S-adenosylmethionine decarboxylase proenzyme is the precursor of an enzyme of polyamine synthesis. The site considered here spans the face of a β-sheet, its neighboring loops and the tail of the chain.

Target sequence: MNALGKHLILELKDCDAILLDNLDFIRESMLHAASSTGATVIGDTFHKFSPQGVTGVVAIAESHLCIHTWPEYEYAAADIFTCGESFDPNDAADEIIERLKSKTPSKTELIRGILPHLTEIPTY

The starting binder is a helical miniprotein of 85 residues: GQLSPERRRIFKNFLRFAFEEYEAAGGSEGRKRQIMIEILLFIKIMFPDMPLDFSEYNSLEELREVFREALKDPELREIVEEVLS

Modelled complex:
């Protein structure tokens, strides 16, 4: 059985640097994007880095969302992964773009498959 | 184990995506570090009592060491091995 999913890659350029460095704002934005589009959120973890920047993960029933921010470059990289059909990753992506006020966003969609043989693993 | 079947399935799906992204990152140490941080953050969601200590100043090797220590947990190790099999 091939378990296929979608991976939507967001390059969020020319964002508001103050918003990108605000942990609560980033967390609320990612949670809102996930939940308001019909995804069931099962958990989240966000981390504020020193001197600036936020990284976070939102776990949903159908997979997850991730974000990394670089306020110093007015840039964020976000990823939306889904294996289900009840959650349209484009709806979440549009919400994230709007909330982070990216003036120069780009979206790239990849179709993902099962990984039968990896040649590099982070555990060794 | 500690995880419900649903949370176990969700975690395995995440790991499949993350390991694929890790391999695809090739020689990009920066991208690999981002992926390792995502993995460790997801572990915090699924295993909230597990002590994980890391920051963005950790090298890729140091982040891999944190993950290796986390794999001493038998349930986490079993899940990772299932994803890689």
């Amino acid at each position: 059985m091939n378990a296929l999913g979608k991976h939507l890659i967001l390059e969020l350029k020319d964002c508001d640097a103050i918003l990108l460095d605000n942990l609560d704002f980033i967390r609320e934005s990612m949670l809102h994007a996930a939940s308001s589009t019909g995804a069931t959120v099962i958990g989240d973890t966000f981390h504020k880095f020193s001197p600036q920047g936020v990284t976070g993960v939102v776990a949903i029933a159908e997979s997850h969302l991730c974000i990394h921010t670089w306020p110093e470059y007015e840039y964020a990289a976000a990823d939306i992964f889904t294996c289900g059909e009840s959650f349209d990753p484009n709806d979440a992506a549009d919400e994230i773009i709007e909330r982070l006020k990216s003036k120069t966003p780009s979206k790239t969609e990849l179709i993902r498959g099962i990984l039968p043989h990896l040649t590099e693993i982070p555990t060794y | 184990g500690q995880l419900s079947p649903e949370r176990r399935r969700i975690f395995k799906n995440f790991l499949r995506f993350a390991f694929e992204e890790y391999e695809a990152a090739g020689g990009s140490e920066g991208r690999k570090r981002q992926i390792m941080i995502e993995i460790l953050l997801f572990i915090k969601i699924m295993f909230p009592d597990m002590p994980l200590d890391f920051s963005e100043y950790n090298s890729l090797e140091e982040l891999r060491e944190v993950f290796r220590e986390a794999l001493k947990d038998p349930e986490l190790r079993e899940i990772v091995e299932e994803v890689l099999s």

All structures and binding effects here are model predictions, and experiments might show something different.

The binder's first two helices lie against the target's sheet, near Val57, His64, Phe81 and Arg112, while the target's tail, around Leu118 to Thr123, meets residues from all four helices. Each design adds mutations to the template, the best binder so far, which is initially the starting sequence. Mutated positions always belong to the binder, and the residues they touch belong to the target.

The first design combines F17S, E21W and I37S. In helix 1, Phe17 packs against His64, Phe81, Cys83 and Arg112, and Glu21 forms a salt bridge with Arg112. Ile37, in helix 2, touches Phe49. In the prediction, the set appears highly detrimental to binding. No reliable pose emerges, plausibly because two hydrophobic contacts and a charge pair are stripped away together.

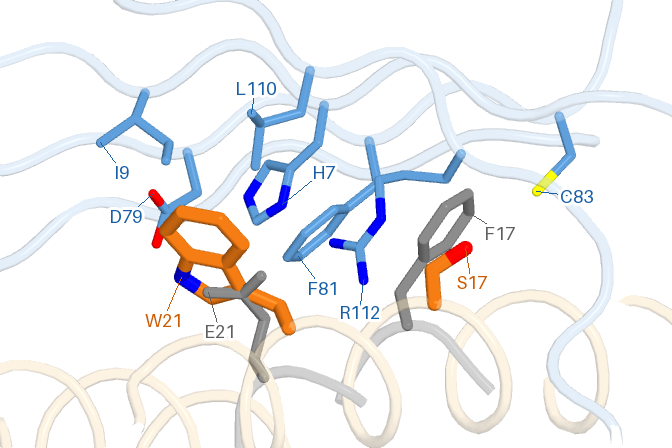
F17S and E21W near target Phe81, Cys83 and Arg112, with old side chains gray, new ones orange and target residues blue. Throughout, dashed lines are the polar contacts of just the one model drawn; the text follows the consensus of the predictions, so the two can differ.

Next come F14Y, K44R and E56P. Phe14 rests on His64 and Lys44 on Thr45, while the loop residue Glu56 touches Phe49 and hydrogen-bonds to the Ser50 backbone. Predicted binding is sharply reduced. The binder cannot be placed with confidence. Proline may distort the loop, or the tyrosine hydroxyl may lack room, but the effects cannot be separated.

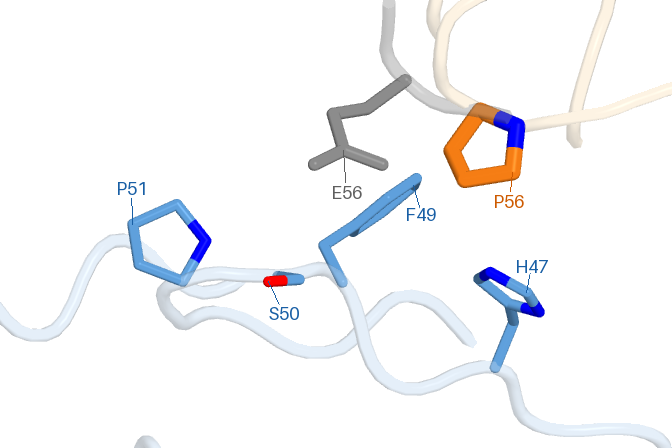
E56P beside target His47, Phe49 and Ser50.

F17L and F42L replace two aromatic rings: Phe17, by His64 and Phe81, and Phe42 of helix 2, which covers Val57, Ala59 and His64. Owing to this pair, the modelled complex weakens greatly. Leu17 keeps only Phe81, and Leu42 has no lasting contact. Leucine is hydrophobic too, but probably lacks the reach and flat face to cover this patch.

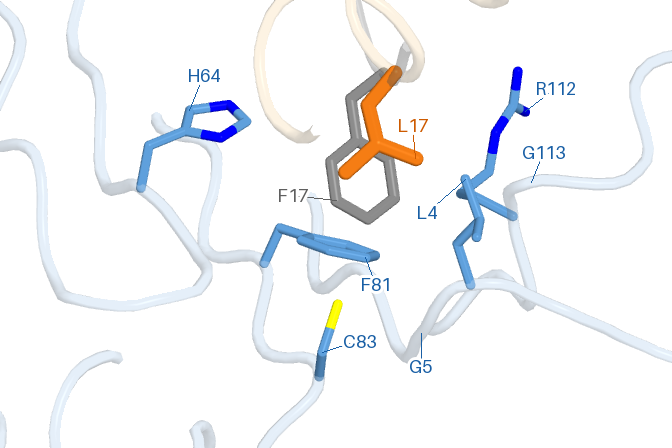
F17L with target His64, Phe81, Cys83 and Arg112.

R7M, Y57Q and R68S alter the rim, where Arg7 grazes Ile42, Tyr57 grazes Ser50 and Arg68 grazes Thr123. Benchmarked against the template, this variant ranks far lower for predicted binding. Met7 settles on Ile42, the other two disengage, and binder Glu20, Lys44 and Leu71 lose some packing. These modest shifts do not readily explain so large a drop.

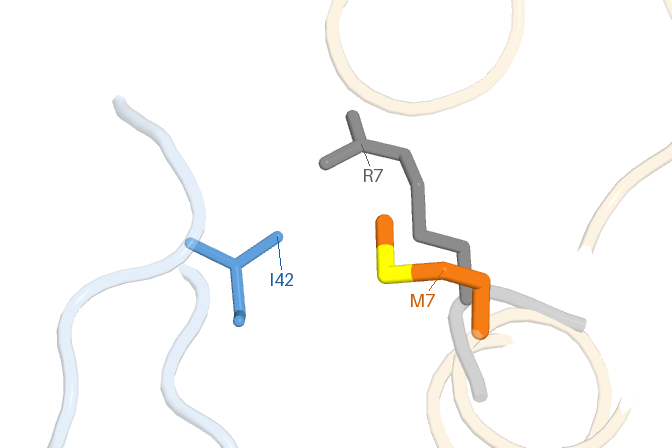
R7M next to target Ile42.

R7F puts a ring where Arg7 skims Ile42. It comes with E20R, at a helix 1 glutamate that touches Leu115 and forms a salt bridge with Arg112. The pair appears very damaging to computed binding. Phe7 packs on Ile42, but Arg20 now confronts Arg112, and binder Glu21 loses its own bridge to that residue. Charge repulsion is the likely culprit.

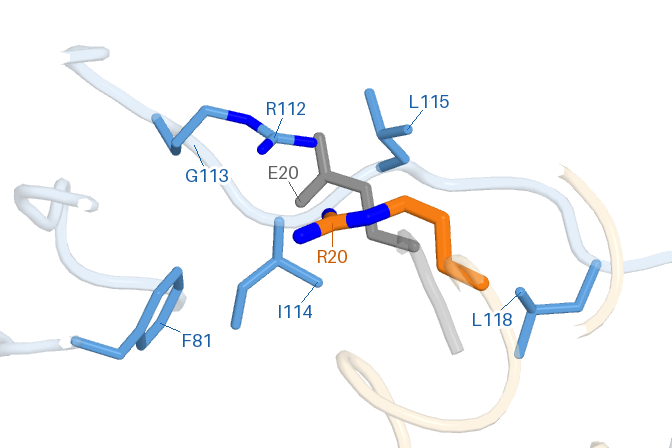
E20R with target Arg112, Leu115 and Leu118.

Another design carries E6K, L41I and K44R. Glu6 brushes Ala61, Lys44 touches Thr45, and Leu41 of helix 2 sits on Thr45, Thr55, Gly56 and Val57. Predicted binding afterward is much reduced, and no dependable pose is found. Isoleucine branches close to the backbone and may fit poorly where leucine reaches the sheet, although K44R is now common to two heavy losses.

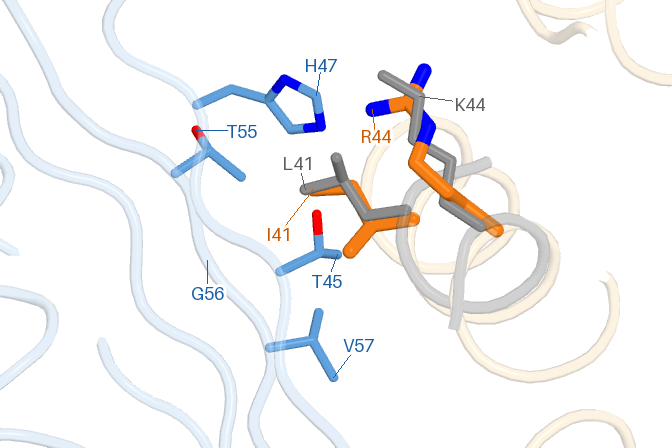
L41I and K44R over target Thr45, Thr55, Gly56 and Val57.

I10M and I45F change neighboring hydrophobic contacts. Ile10 touches Ile42 and Ala61, and Ile45 lies over Gly43, Asp44, Thr45 and Ala59. With these mutations, the computed complex weakens markedly. Met10 trades Ala61 for Ala59, Phe45 shifts toward Ile42, and binder Phe42 loses His64. The longer side chains may crowd a shallow surface and displace their neighbors.

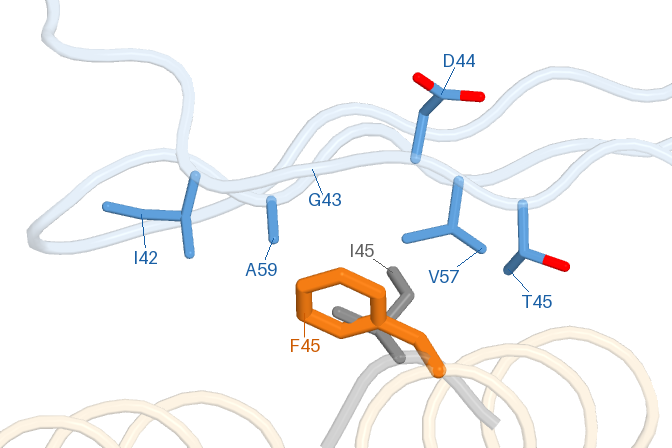
I45F above target Ile42, Gly43, Asp44 and Thr45.

E21Q removes the charge that Glu21 offers Arg112, and F42M replaces the ring on Val57, Ala59 and His64. Against the template, the variant ranks lower for predicted binding. Gln21 only skims His7 and Arg112, while Met42 holds Ala59 and His64 but misses Val57. Both substitutes seem to do only part of the original job.

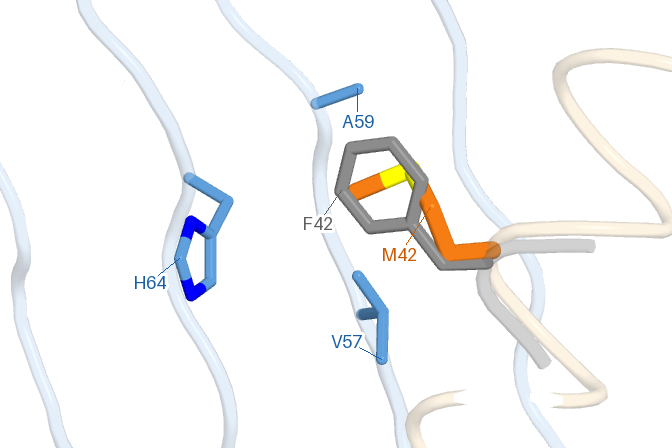
F42M facing target Val57, Ala59 and His64.

E20W and E21L exchange both acidic partners of Arg112 for hydrophobic residues, while F67T alters the helix 3 ring on Pro122 and Thr123. The combination appears severely detrimental to modelled binding. It yields no trustworthy pose. As in the earlier changes at positions 20 and 21, depriving Arg112 of a countercharge is a reasonable suspect.

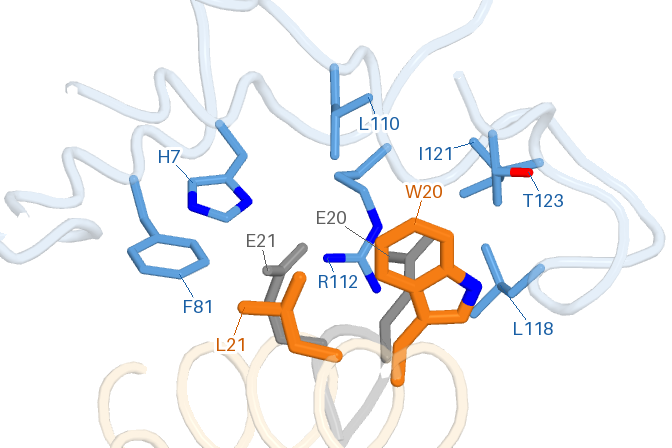
E20W and E21L around target Phe81, Arg112 and Leu118.

R9H and R16K affect arginines that lightly touch Ala61 and Leu115, respectively. They accompany E56F, at the loop glutamate by Phe49 and Ser50. Binding after these mutations is predicted to be reduced. His9 disengages and Lys16 packs on Leu115. Phe56 retains Phe49 but cannot hydrogen-bond to Ser50, and binder Ile37 loses Phe49, suggesting that a ring here competes for space.

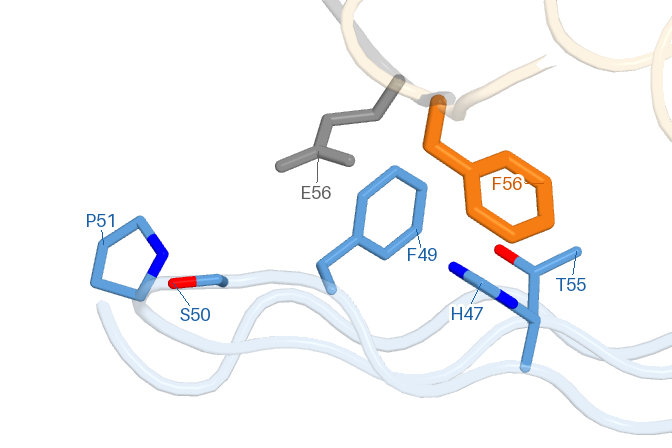
E56F beside target Phe49 and Ser50.

F17Y adds a hydroxyl to the ring among His64, Phe81, Cys83 and Arg112, and F67I replaces the ring on Pro122 and Thr123. With both in place, the modelled complex stays about as strong as before. Tyr17 keeps His64 and Phe81, while Ile67 makes no consistent contact. Ring packing at 17 thus seems largely preserved and the contact at 67 dispensable. The template is kept.

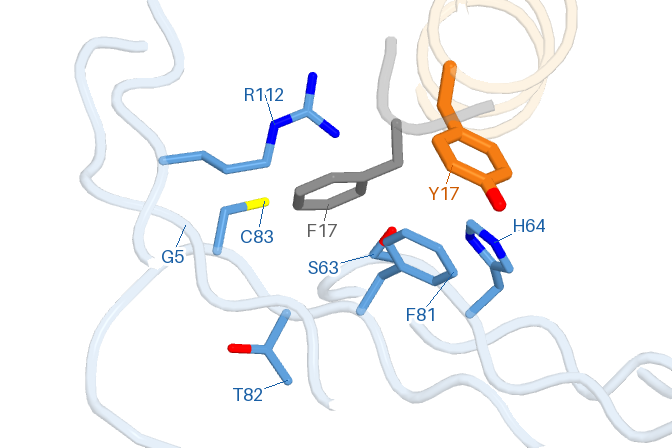
F17Y with target His64, Phe81 and Cys83.

N13S, I45Q and S85G follow. Asn13 touches Cys83, Ile45 covers Gly43 to Thr45 and Ala59, and the terminal Ser85 has no stable partner. Compared with the template, this variant ranks far lower for predicted binding. Its pose is unresolved. A polar amide may be costly to bury against the strand, though I45Q is not tested alone.

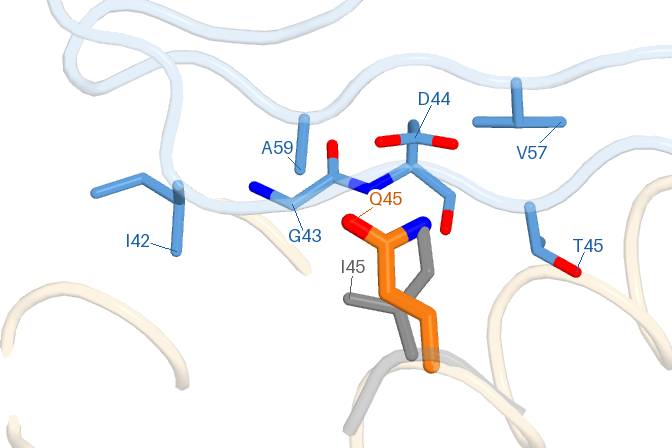
I45Q above target Gly43, Asp44, Thr45 and Ala59.

I10V, F17H and E23D all fall in helix 1. Ile10 touches Ile42 and Ala61, Phe17 sits by His64 and Phe81, and Glu23 packs on Leu118 and hydrogen-bonds to Thr119. The trio appears beneficial to predicted binding. Val10 keeps both partners, and His17, another flat ring, stays on His64 and Phe81. Asp23 retains the glutamate's contacts and adds a hydrogen bond to the Glu120 backbone. The shorter acid may grip the tail better, but the credit is shared. All three mutations enter the template.

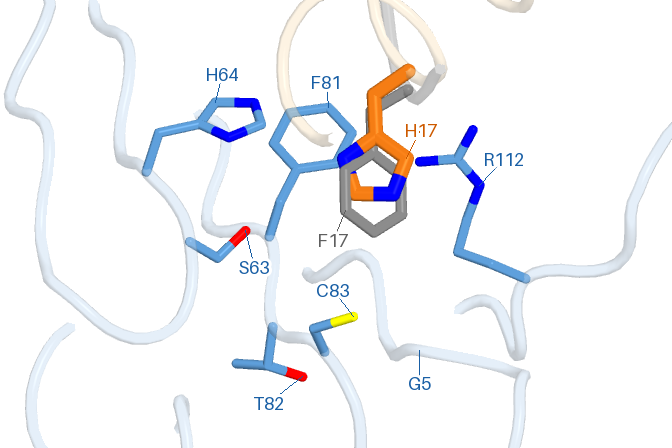
F17H with target Ser63, His64 and Phe81.

On this new template, R31N changes a helix 2 arginine that grazes Asp79, and I45R changes the isoleucine over Gly43, Asp44 and Thr45. Predicted binding is greatly reduced. The binder adopts a different pose, with Arg45 on Phe49 and Trp70 and hydrogen-bonded to the Thr69 backbone, and Asn31 skimming Thr108 and Leu110. Like phenylalanine and glutamine, arginine seems ill suited to the spot that compact, nonpolar isoleucine fills.

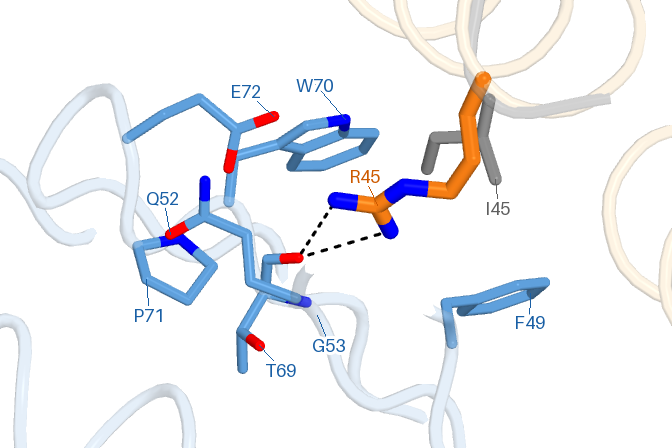
I45R near target Phe49, Thr69 and Trp70, with the old binder laid onto the new pose.

E6M, R9F and K32Y each remove a charge. In this template, Glu6 packs on Ile42, Arg9 hydrogen-bonds to the Ala61 backbone, and Lys32 forms a salt bridge with Glu120. Owing to these mutations, the predicted complex weakens substantially. Met6 stays on Ile42, but neither new ring finds a steady partner, and binder Asp23 loses its bond to the Thr119 backbone. The polar links apparently go uncompensated.

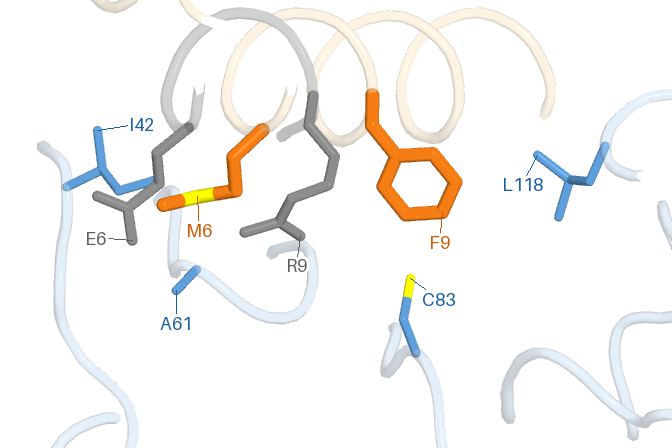
E6M and R9F near target Ile42 and Ala61.

D23N neutralizes the aspartate bonded to Thr119 and Glu120, while L84F enlarges a helix 4 residue touching Ile121. Benchmarked against the template, the variant ranks lower for computed binding. Phe84 spreads onto Leu118 and Glu120, but Asn23 merely rests on Glu120, without hydrogen bonds. Since glutamate and aspartate both make such bonds, the carboxylate probably matters more than the added packing.

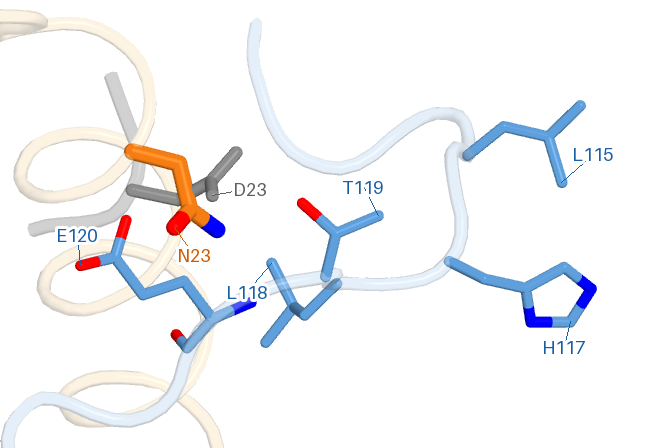
D23N beside target Leu118, Thr119 and Glu120.

F54L and E56D shrink two loop residues. Phe54 brushes His47, and Glu56 packs on Phe49 and Ser50 and hydrogen-bonds to the Ser50 backbone. The pair appears beneficial to modelled binding. Leu54 now packs against His47, and Asp56 keeps both neighbors but drops the hydrogen bond, so that bond is evidently not essential. Smaller side chains may let the loop sit closer. Both mutations join the template.

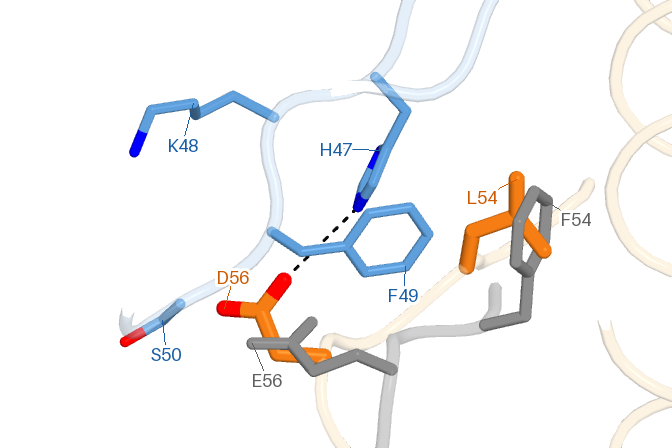
F54L and E56D with target His47, Phe49 and Ser50.

I37F enlarges the residue on Phe49 and Thr55, and F67Y adds a hydroxyl to the ring on Pro122 and Thr123. Predicted binding is essentially unchanged. Phe37 also reaches His47, but Tyr67 keeps only Pro122, and binder Phe19, Tyr22 and Asp23 lose some packing on the tail. Gains and losses may cancel, and neither mutation is adopted.

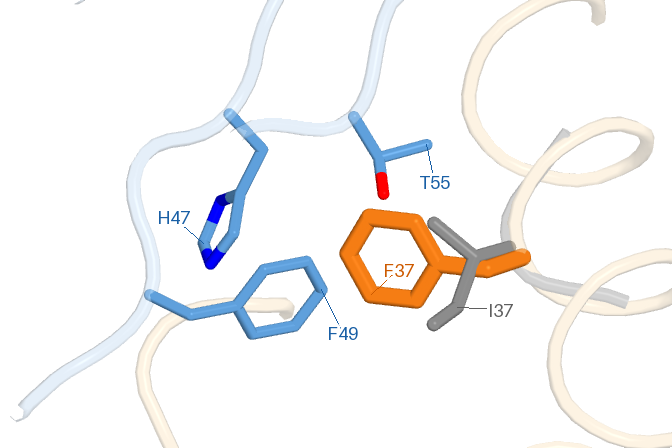
I37F among target His47, Phe49 and Thr55.

The best design overall carries I10V, F17H, E23D, F54L and E56D. It is predicted to bind better than the starting sequence, with a confidently modelled interface.

Final sequence: GQLSPERRRVFKNFLRHAFEEYDAAGGSEGRKRQIMIEILLFIKIMFPDMPLDLSDYNSLEELREVFREALKDPELREIVEEVLS

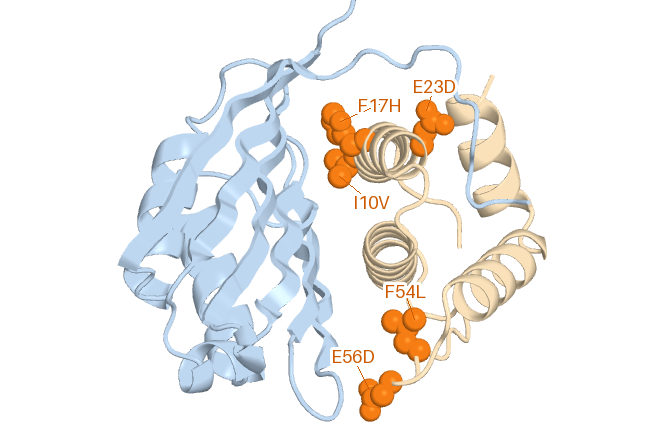
The final complex, with the target pale blue, the binder pale orange and side chains that differ from the start as orange spheres.

Because mutations come in groups, the lessons for single positions are inferences. On the target's sheet, the predictions favor closely fitted packing: binder Leu41 over Thr55 to Val57, Phe42 on Val57, Ala59 and His64, and Ile45 on Gly43 to Thr45. Binder position 17 suits a flat ring against His64 and Phe81, whether histidine, tyrosine or phenylalanine, and position 10 suits a small, branched hydrophobic residue.

Around that core, they favor acids at binder positions 20 and 21 for target Arg112, a carboxylate at 23 for the tail at Thr119 and Glu120, and lysine at 32 for Glu120. Leucine at 54 and aspartate at 56 suit the target's His47 to Ser50 stretch, while position 67 tolerates some variation.

The changes to avoid, by these predictions, are neutralizing or reversing those acids, replacing the rings at 17 and 42 with non-aromatic side chains, and putting bulky or polar residues at 45. Trading rim charges for hydrophobic groups is also disfavored, even where it adds a contact.